# Interface mutations in a minibinder against a grass response regulatory domain

The target was a response regulatory domain-containing protein from Poaceae, possibly represented by a single domain, and the binder was an 88-residue helical minibinder.

Target sequence: MAASLKALLVDDMAVERMVVSSMLRKFHCEITLAKNGKEAIDMFLEGNEFDIVVCDKDMPIMTGPEAVVKICAMGATDVKIGGVSADDNAMEAFMCAGADDFVPKPVRPEILQPMVQEVINKKKN

Starting binder sequence: MVKLSKEDKENLKKLDKVFSSVFKEVAKEGDGITDKKYDEFESRKSKATKAVPKKELLRIIAYLEEKAAAEGSSFKYNMASLLYLLAN

Predicted starting complex, target first:
Amino acid sequence: MAASLKALLVDDMAVERMVVSSMLRKFHCEITLAKNGKEAIDMFLEGNEFDIVVCDKDMPIMTGPEAVVKICAMGATDVKIGGVSADDNAMEAFMCAGADDFVPKPVRPEILQPMVQEVINKKKN
Amino acid sequence: MVKLSKEDKENLKKLDKVFSSVFKEVAKEGDGITDKKYDEFESRKSKATKAVPKKELLRIIAYLEEKAAAEGSSFKYNMASLLYLLAN
């Protein structure tokens, strides 16, 4: 397979965006960055399609779980959504919102890589 | 407990200087970072990492992970993760 996955990274912290972007690039993702939940929603409204969304919880304007609710409400059923937080209690909020996975901070490549690989495997069939 | 040789400590100091500078610049620039600037940051980190033999990098990575766990340091965890990615 020559095509890379399209990933949306939603995180308001520039250093975290850089670190996670480096991981996703290594895992052969084509990355789009959103600095908050509203930017993420706007990209879906503009008709962009993504294979995976990695979404931080604590962002200005719109929280991660709030963004996930809205993404799911727009009918984005073929996208894998991973919620990210330093607070393990955030897992319930993300999963209730419709996320598929939860990733604790600090984001580690050995946790993130299998999530990406699962999407690759599903897209082959 | 991971123990670093004198040479490992010198290499860690050089790596720390580069990664600290990049992280500080990224934090300072925030939302204003261009694609060109991101590429420049990746190049600086990659160049510094490749200057250290992989065997020494693995010891440094293990050391940083140990210290990150003991101190609760996201910086050391992030640095260790990026060194791992760049070494492979």

The site centred on a target helix bearing a hydrophobic patch (Ala14, Val15, Met18, Val19 and Met23) edged by Arg17, Ser22, Arg25 and Lys26. Beside it lay the target segment from Lys105 to Glu110. Binder helices 1 and 2 met the patch around Met18, while helix 4 covered target Val19 and reached Pro106 and Pro109. All structures and binding outcomes here were computed, with no affinity measurements behind them. Each step mutated the best design so far, initially the starting binder.

1. D31Y+N78I replaced binder Asp31, a loop residue that formed a salt bridge with target Arg17 and lay against Lys35, and binder Asn78, which touched target Val19 from helix 4. Predicted binding was much weaker. The variant could not be placed reliably on the target. Losing the charge pair may have contributed, although the two mutations were not separated.

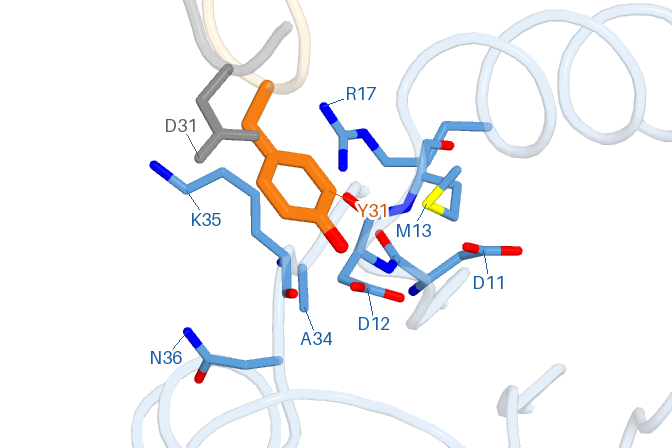
D31Y is overlaid on the earlier pose, with the old side chain gray, the new one orange and target residues, including Arg17 and Lys35, blue. Throughout, dashed lines are the polar contacts of just the one model drawn; the description keeps to bonds found in a majority of the models.

2. F23V+V26L altered two helix 1 residues that both rested on target Val15 and Met18, with binder Val26 also reaching target Ala14. The variant underperformed badly in silico, and its binding geometry was uncertain. Both replacements were hydrophobic, suggesting that side-chain shape mattered at this patch.

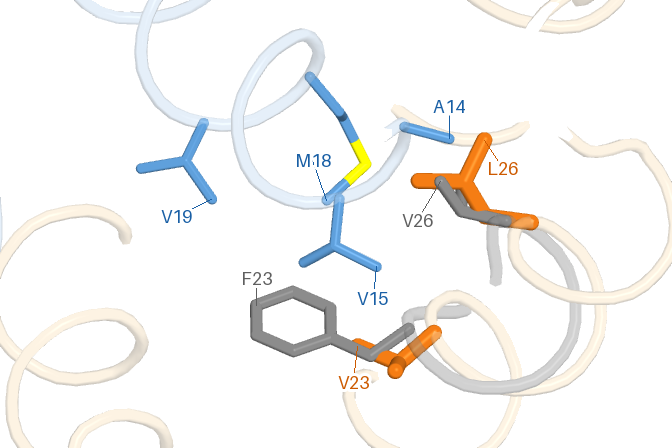
F23V+V26L is superimposed on the earlier pose beside target Ala14, Val15, Met18 and Val19.

3. In helix 2, D39E+E42I changed binder Asp39, which paired with target Arg25, and binder Glu42, which hydrogen-bonded to target Ser22. Predicted binding was reduced. No dependable arrangement emerged, but isoleucine cannot form a side-chain hydrogen bond, and the longer acid at position 39 may have fitted less well.

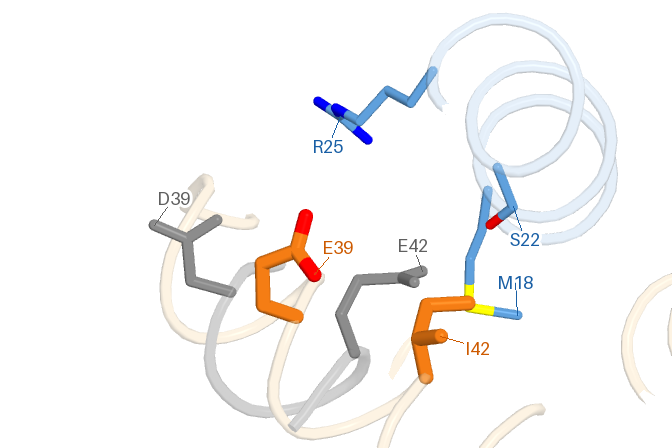
D39E+E42I is shown with target Met18, Ser22 and Arg25.

4. F23L+L82Y exchanged binder Phe23, which covered target Val15 and Met18, and binder Leu82, which met target Val19 from helix 4. This was a far poorer predicted binder, with no trustworthy model of its contacts. Removing one ring or adding a bulky, partly polar one could each have spoiled the hydrophobic fit.

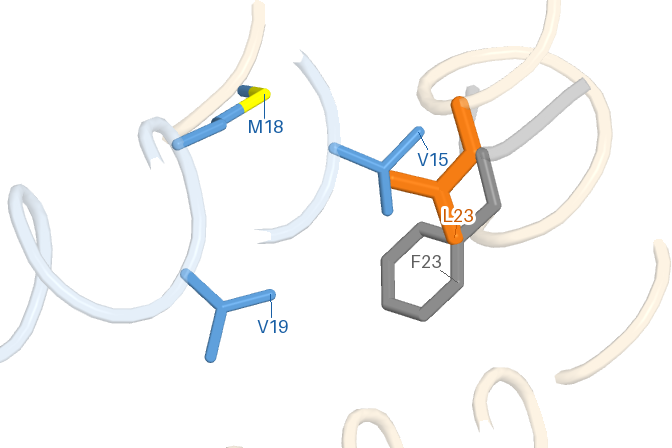
F23L appears beside target Val15, Met18 and Val19.

5. E42S+N78Y revisited binder Glu42, the partner of target Ser22, and binder Asn78, next to target Val19. Predicted binding was essentially unchanged, and the pair was not kept. Binder Tyr78 touched target Val19 and hydrogen-bonded to Glu16, whereas binder Ser42 made no lasting contact and the bridge from binder Asp39 to target Arg25 disappeared. Gains and losses may have cancelled.

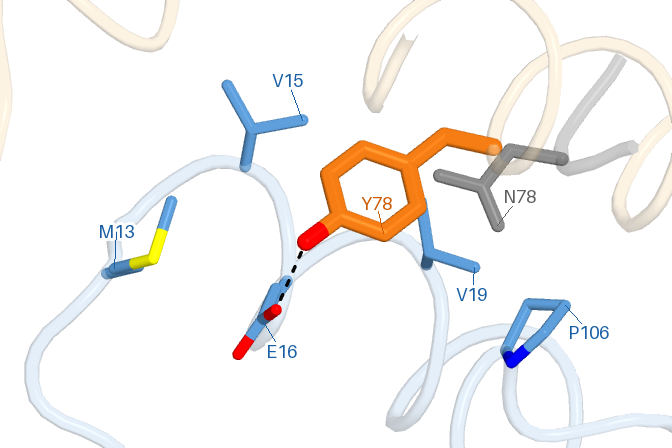
N78Y is shown among target residues including Val15, Glu16 and Val19.

6. A27T+L82R replaced binder Ala27, which grazed target Val15 from helix 1, and binder Leu82, which lay on target Val19. The pair was predicted to weaken binding greatly. The complex was poorly defined, although burying a charge against valine was a plausible cost.

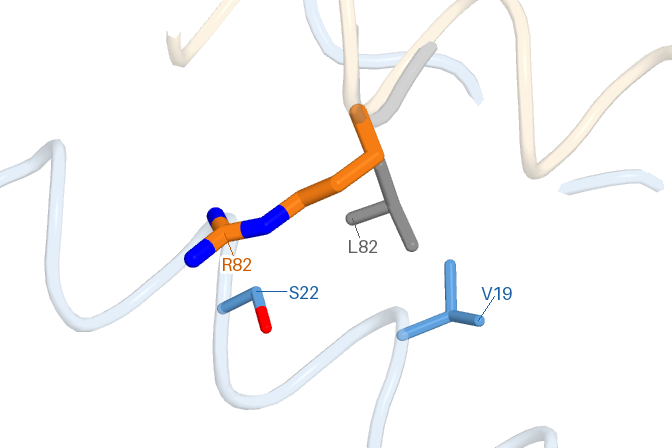
L82R is overlaid on the earlier pose near target Val19 and Ser22.

7. V26A shortened the binder side chain that contacted target Ala14, Val15 and Met18. The variant performed about equally in silico, so the starting binder remained the best design so far. Binder Ala26 reached only target Met18, but binder Phe23 and Phe41 gained contacts with target Val19 and Met18, respectively, perhaps compensating.

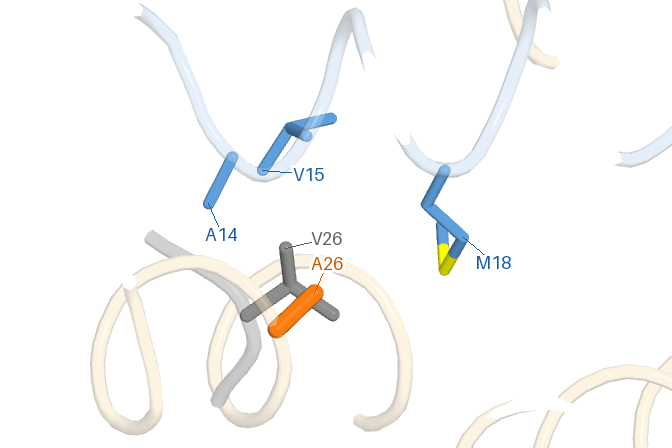
V26A is drawn with target Ala14, Val15 and Met18.

8. K45M removed the charge from a helix 2 residue that only brushed target Met18 and Ser22. Predicted binding was improved, and the mutation was carried forward. Binder Met45 itself scarcely reached target Met18. Elsewhere, binder Glu42 traded target Ser22 for a salt bridge with Lys26, binder Glu65 and Tyr77 gained target Pro106 and Ala86, respectively, and binder Leu85 lost target Phe27. An uncharged side chain may have better suited a hydrophobic patch with a basic rim.

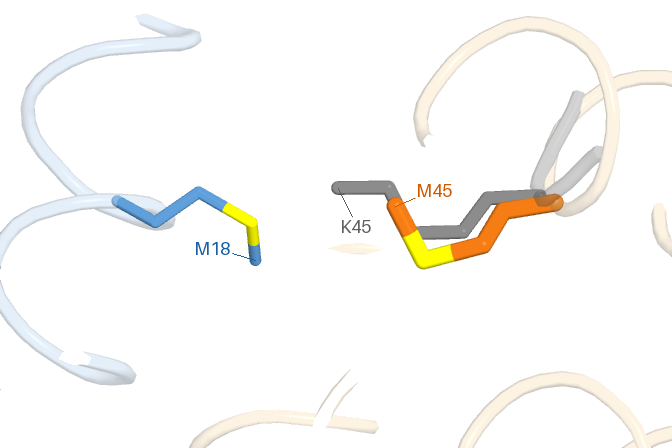
K45M is shown near target Met18, with the old binder laid onto the new pose.

9. F23A+L85G truncated binder Phe23, over target Val15 and Met18, and binder Leu85, which sat among target Ser22, Met23, Lys26 and Pro109. Predicted binding was sharply reduced, and no reliable placement was found. Hydrophobic contact was probably lost at both positions, and glycine may also have loosened helix 4.

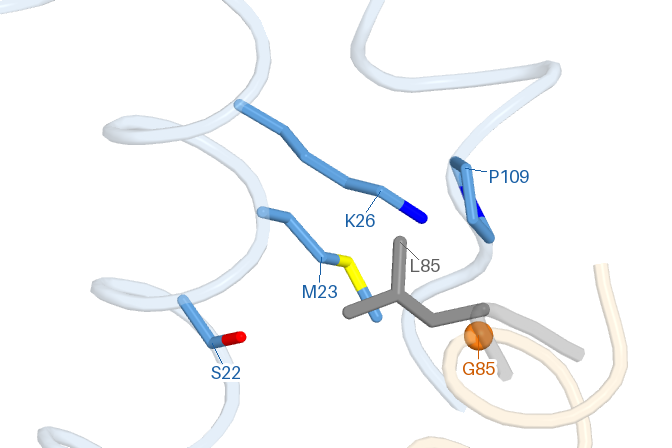
L85G appears with target Ser22, Met23, Lys26 and Pro109.

10. Y84K replaced a helix 4 ring that lay against target Arg108 and Pro109. The variant underperformed the best design so far in silico. Binder Lys84 kept target Pro109 and formed a salt bridge with Glu110, but binder Glu65 left target Pro106 and sat close to that same acid, and the bridges to target Arg25 and Lys26 vanished. The new charge pair apparently did not repay these changes.

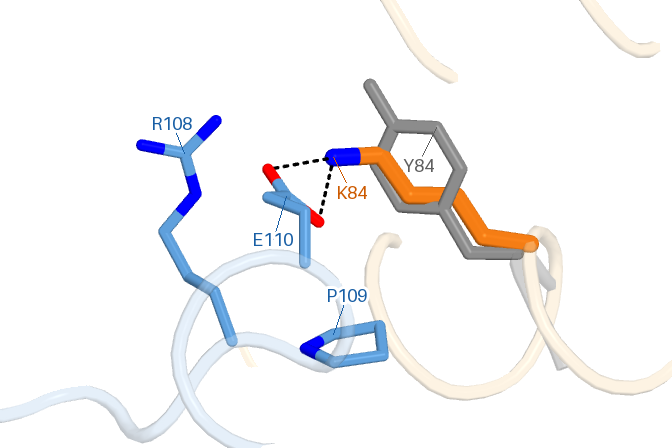
Y84K is shown with target Arg108, Pro109 and Glu110, the old binder superimposed on the new pose.

11. Y84F+L85H changed neighbouring binder residues, the first on target Arg108 and Pro109, the second among target Ser22, Met23, Lys26 and Pro109. The result was a much poorer predicted binder. Binder Phe84 preserved the ring's contacts and added target Glu110, while binder His85 hydrogen-bonded to target Ser22 but lost Pro109. The bridge to target Lys26 also went. Histidine may have been too polar here, though the contacts hardly explained so large a drop.

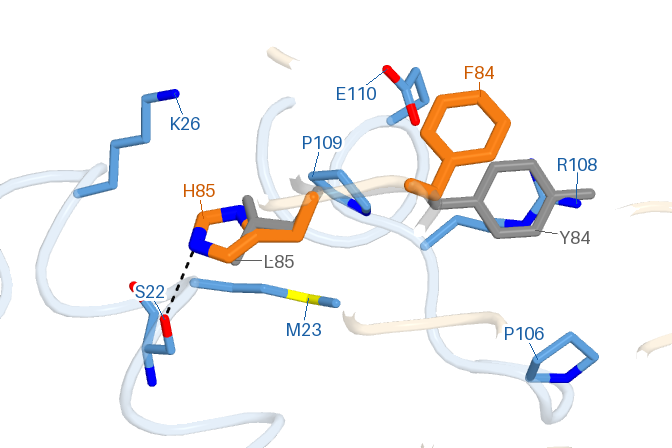
Y84F+L85H is drawn with target residues including Ser22, Met23, Arg108 and Pro109.

12. N78L+S81L replaced two polar helix 4 residues: binder Asn78, now against target Val15 and Val19, and binder Ser81, hydrogen-bonded to the backbone of target Val107. Predicted binding was far weaker. Binder Leu78 kept only target Val19, and binder Leu81 touched target Val19, Met23 and Pro109. The backbone bond and the bridges to target Arg25 and Lys26 were lost, suggesting that the added bulk shifted the binder.

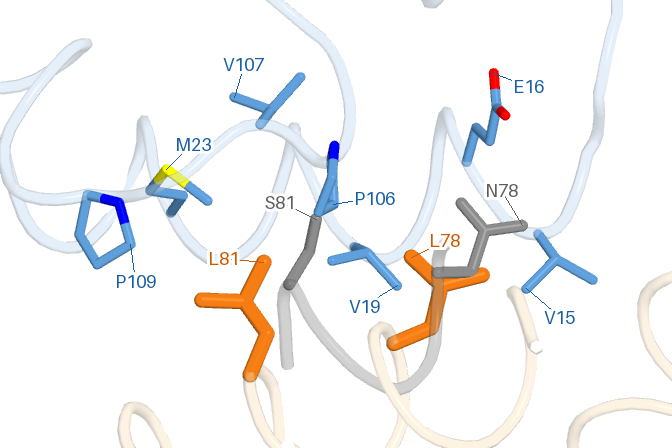
N78L+S81L is shown among target residues including Val19, Met23, Val107 and Pro109.

13. F23Y+S81Y introduced tyrosines at binder Phe23, on target Val15 and Met18, and binder Ser81, bonded to the target Val107 backbone. The variant underperformed severely in silico. Its pose was unresolved, but a large ring may not have fitted the serine's space, and a hydroxyl at position 23 may have suited the hydrophobic patch poorly.

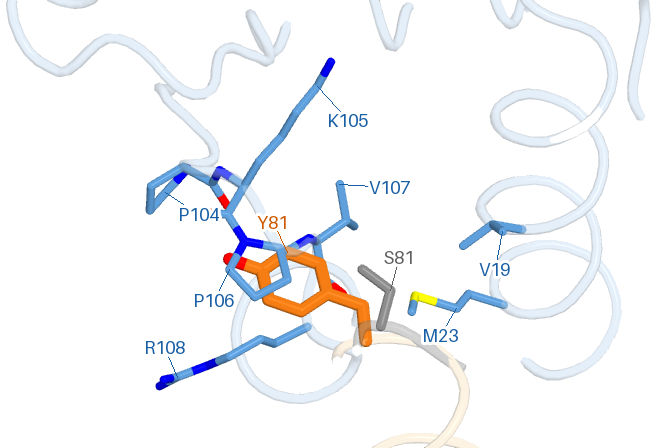
S81Y is overlaid on the earlier pose near target Val19, Met23 and Pro104 to Arg108.

14. Y38Q+A87R changed binder Tyr38, which leaned on target Met18 and Arg25 from helix 2, and binder Ala87, a loop residue without a stable target contact. Predicted binding was stronger, and both mutations were retained. Binder Gln38 kept the old contacts and hydrogen-bonded to target Ser22, Arg25 and the Met18 backbone, while binder Arg87 formed a salt bridge with target Glu110. Binder Glu42 switched from target Lys26 to Ser22 and Arg25. Better polar pairing at the rim probably helped, though neither mutation was tested alone.

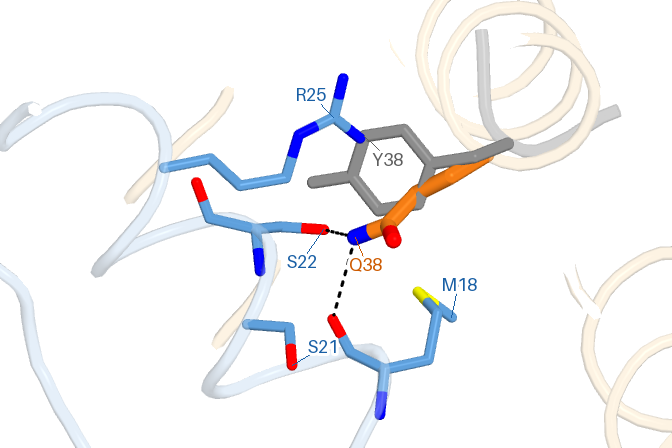
Y38Q appears with target Met18, Ser21, Ser22 and Arg25.

15. F23Y+M45L altered binder Phe23, on target Val15 and Met18, and binder Met45, which by now also rested on target Met18. Together they were predicted to weaken binding. Binder Tyr23 kept only target Val15, and binder Leu45 just skimmed target Met18. The added hydroxyl may have displaced the ring, although this step alone could not apportion the loss.

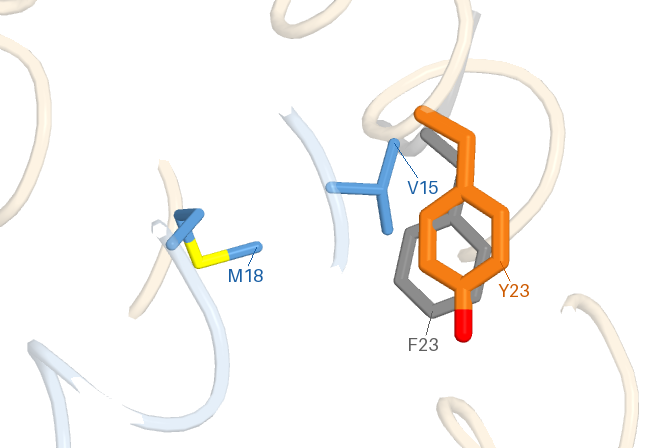
F23Y is shown beside target Val15 and Met18.

16. K9Q+A80V replaced binder Lys9, in helix 1 with no persistent target contact, and binder Ala80, in helix 4 against target Pro106. Predicted binding was about the same, and neither mutation was kept. Binder Gln9 stayed off the interface and Val80 still touched only target Pro106, so the extra bulk seemed to add little.

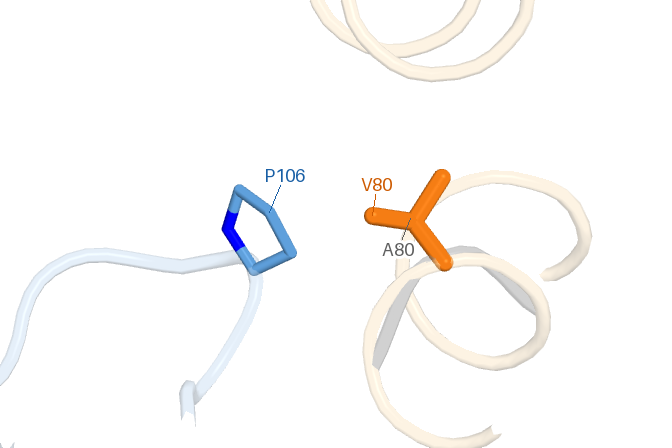
A80V is drawn against target Pro106.

17. S81F+L85Y placed rings at binder Ser81, the partner of the target Val107 backbone, and binder Leu85, amid target Ser22, Met23, Lys26 and Pro109. Predicted binding was greatly reduced. No credible pose was obtained, but crowding along helix 4 and loss of the serine hydroxyl were likely costs.

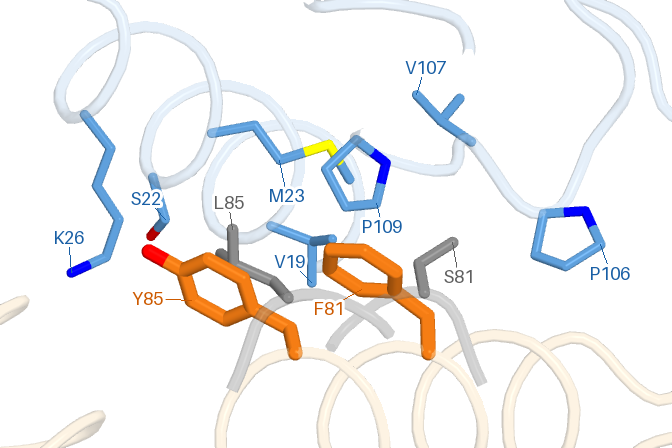
S81F+L85Y appears with target residues including Met23, Lys26, Val107 and Pro109.

18. M45L+L86F changed binder Met45, against target Met18, and binder Leu86, a helix 4 residue lacking a steady partner on the target. The variant outperformed the best design so far in silico and replaced it. Binder Leu45 only grazed target Met18, binder Phe86 stayed off the interface, and binder Gln38 lost its hydrogen bond to target Arg25, so the contacts did not explain the gain. The result hinted that F23Y had been the liability in step 15.

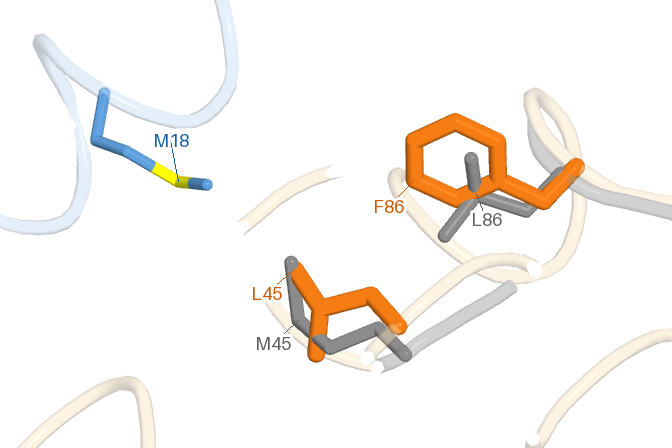
M45L+L86F is shown with target Met18.

The best design overall came from step 18. It differed from the start by Y38Q+K45L+L86F+A87R and was a far better predicted binder.

Final binder sequence: MVKLSKEDKENLKKLDKVFSSVFKEVAKEGDGITDKKQDEFESRLSKATKAVPKKELLRIIAYLEEKAAAEGSSFKYNMASLLYLFRN

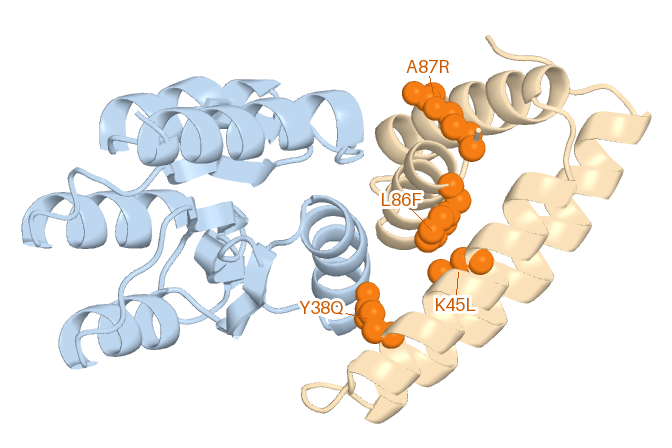
The final complex is shown with the target pale blue, the binder pale orange and side chains that differ from the start as orange spheres.

Against this target, the predictions favored a closely fitted hydrophobic centre: binder Phe23 on target Val15, binder Leu82 on target Val19, binder Leu85 between target Met23 and Pro109, and binder Tyr84 on target Arg108 and Pro109. They also favored a small hydrogen-bonding residue, binder Ser81, against the target Val107 backbone. Every variant altered at binder position 23, 81, 82 or 85 was a poorer predicted binder, though each carried two mutations. Binder positions 26, 78 and 80 each tolerated at least one substitution.

At the rim, the predictions favored complementary polar groups: binder Asp31 near target Arg17 and Lys35, binder Gln38, Asp39 and Glu42 around target Ser22 and Arg25, and binder Arg87 opposite target Glu110. An uncharged, hydrophobic side chain was preferred to lysine at binder position 45. The predictions argued against bulk at binder position 81, and against shrinking the central hydrophobic residues or giving them charged or polar groups.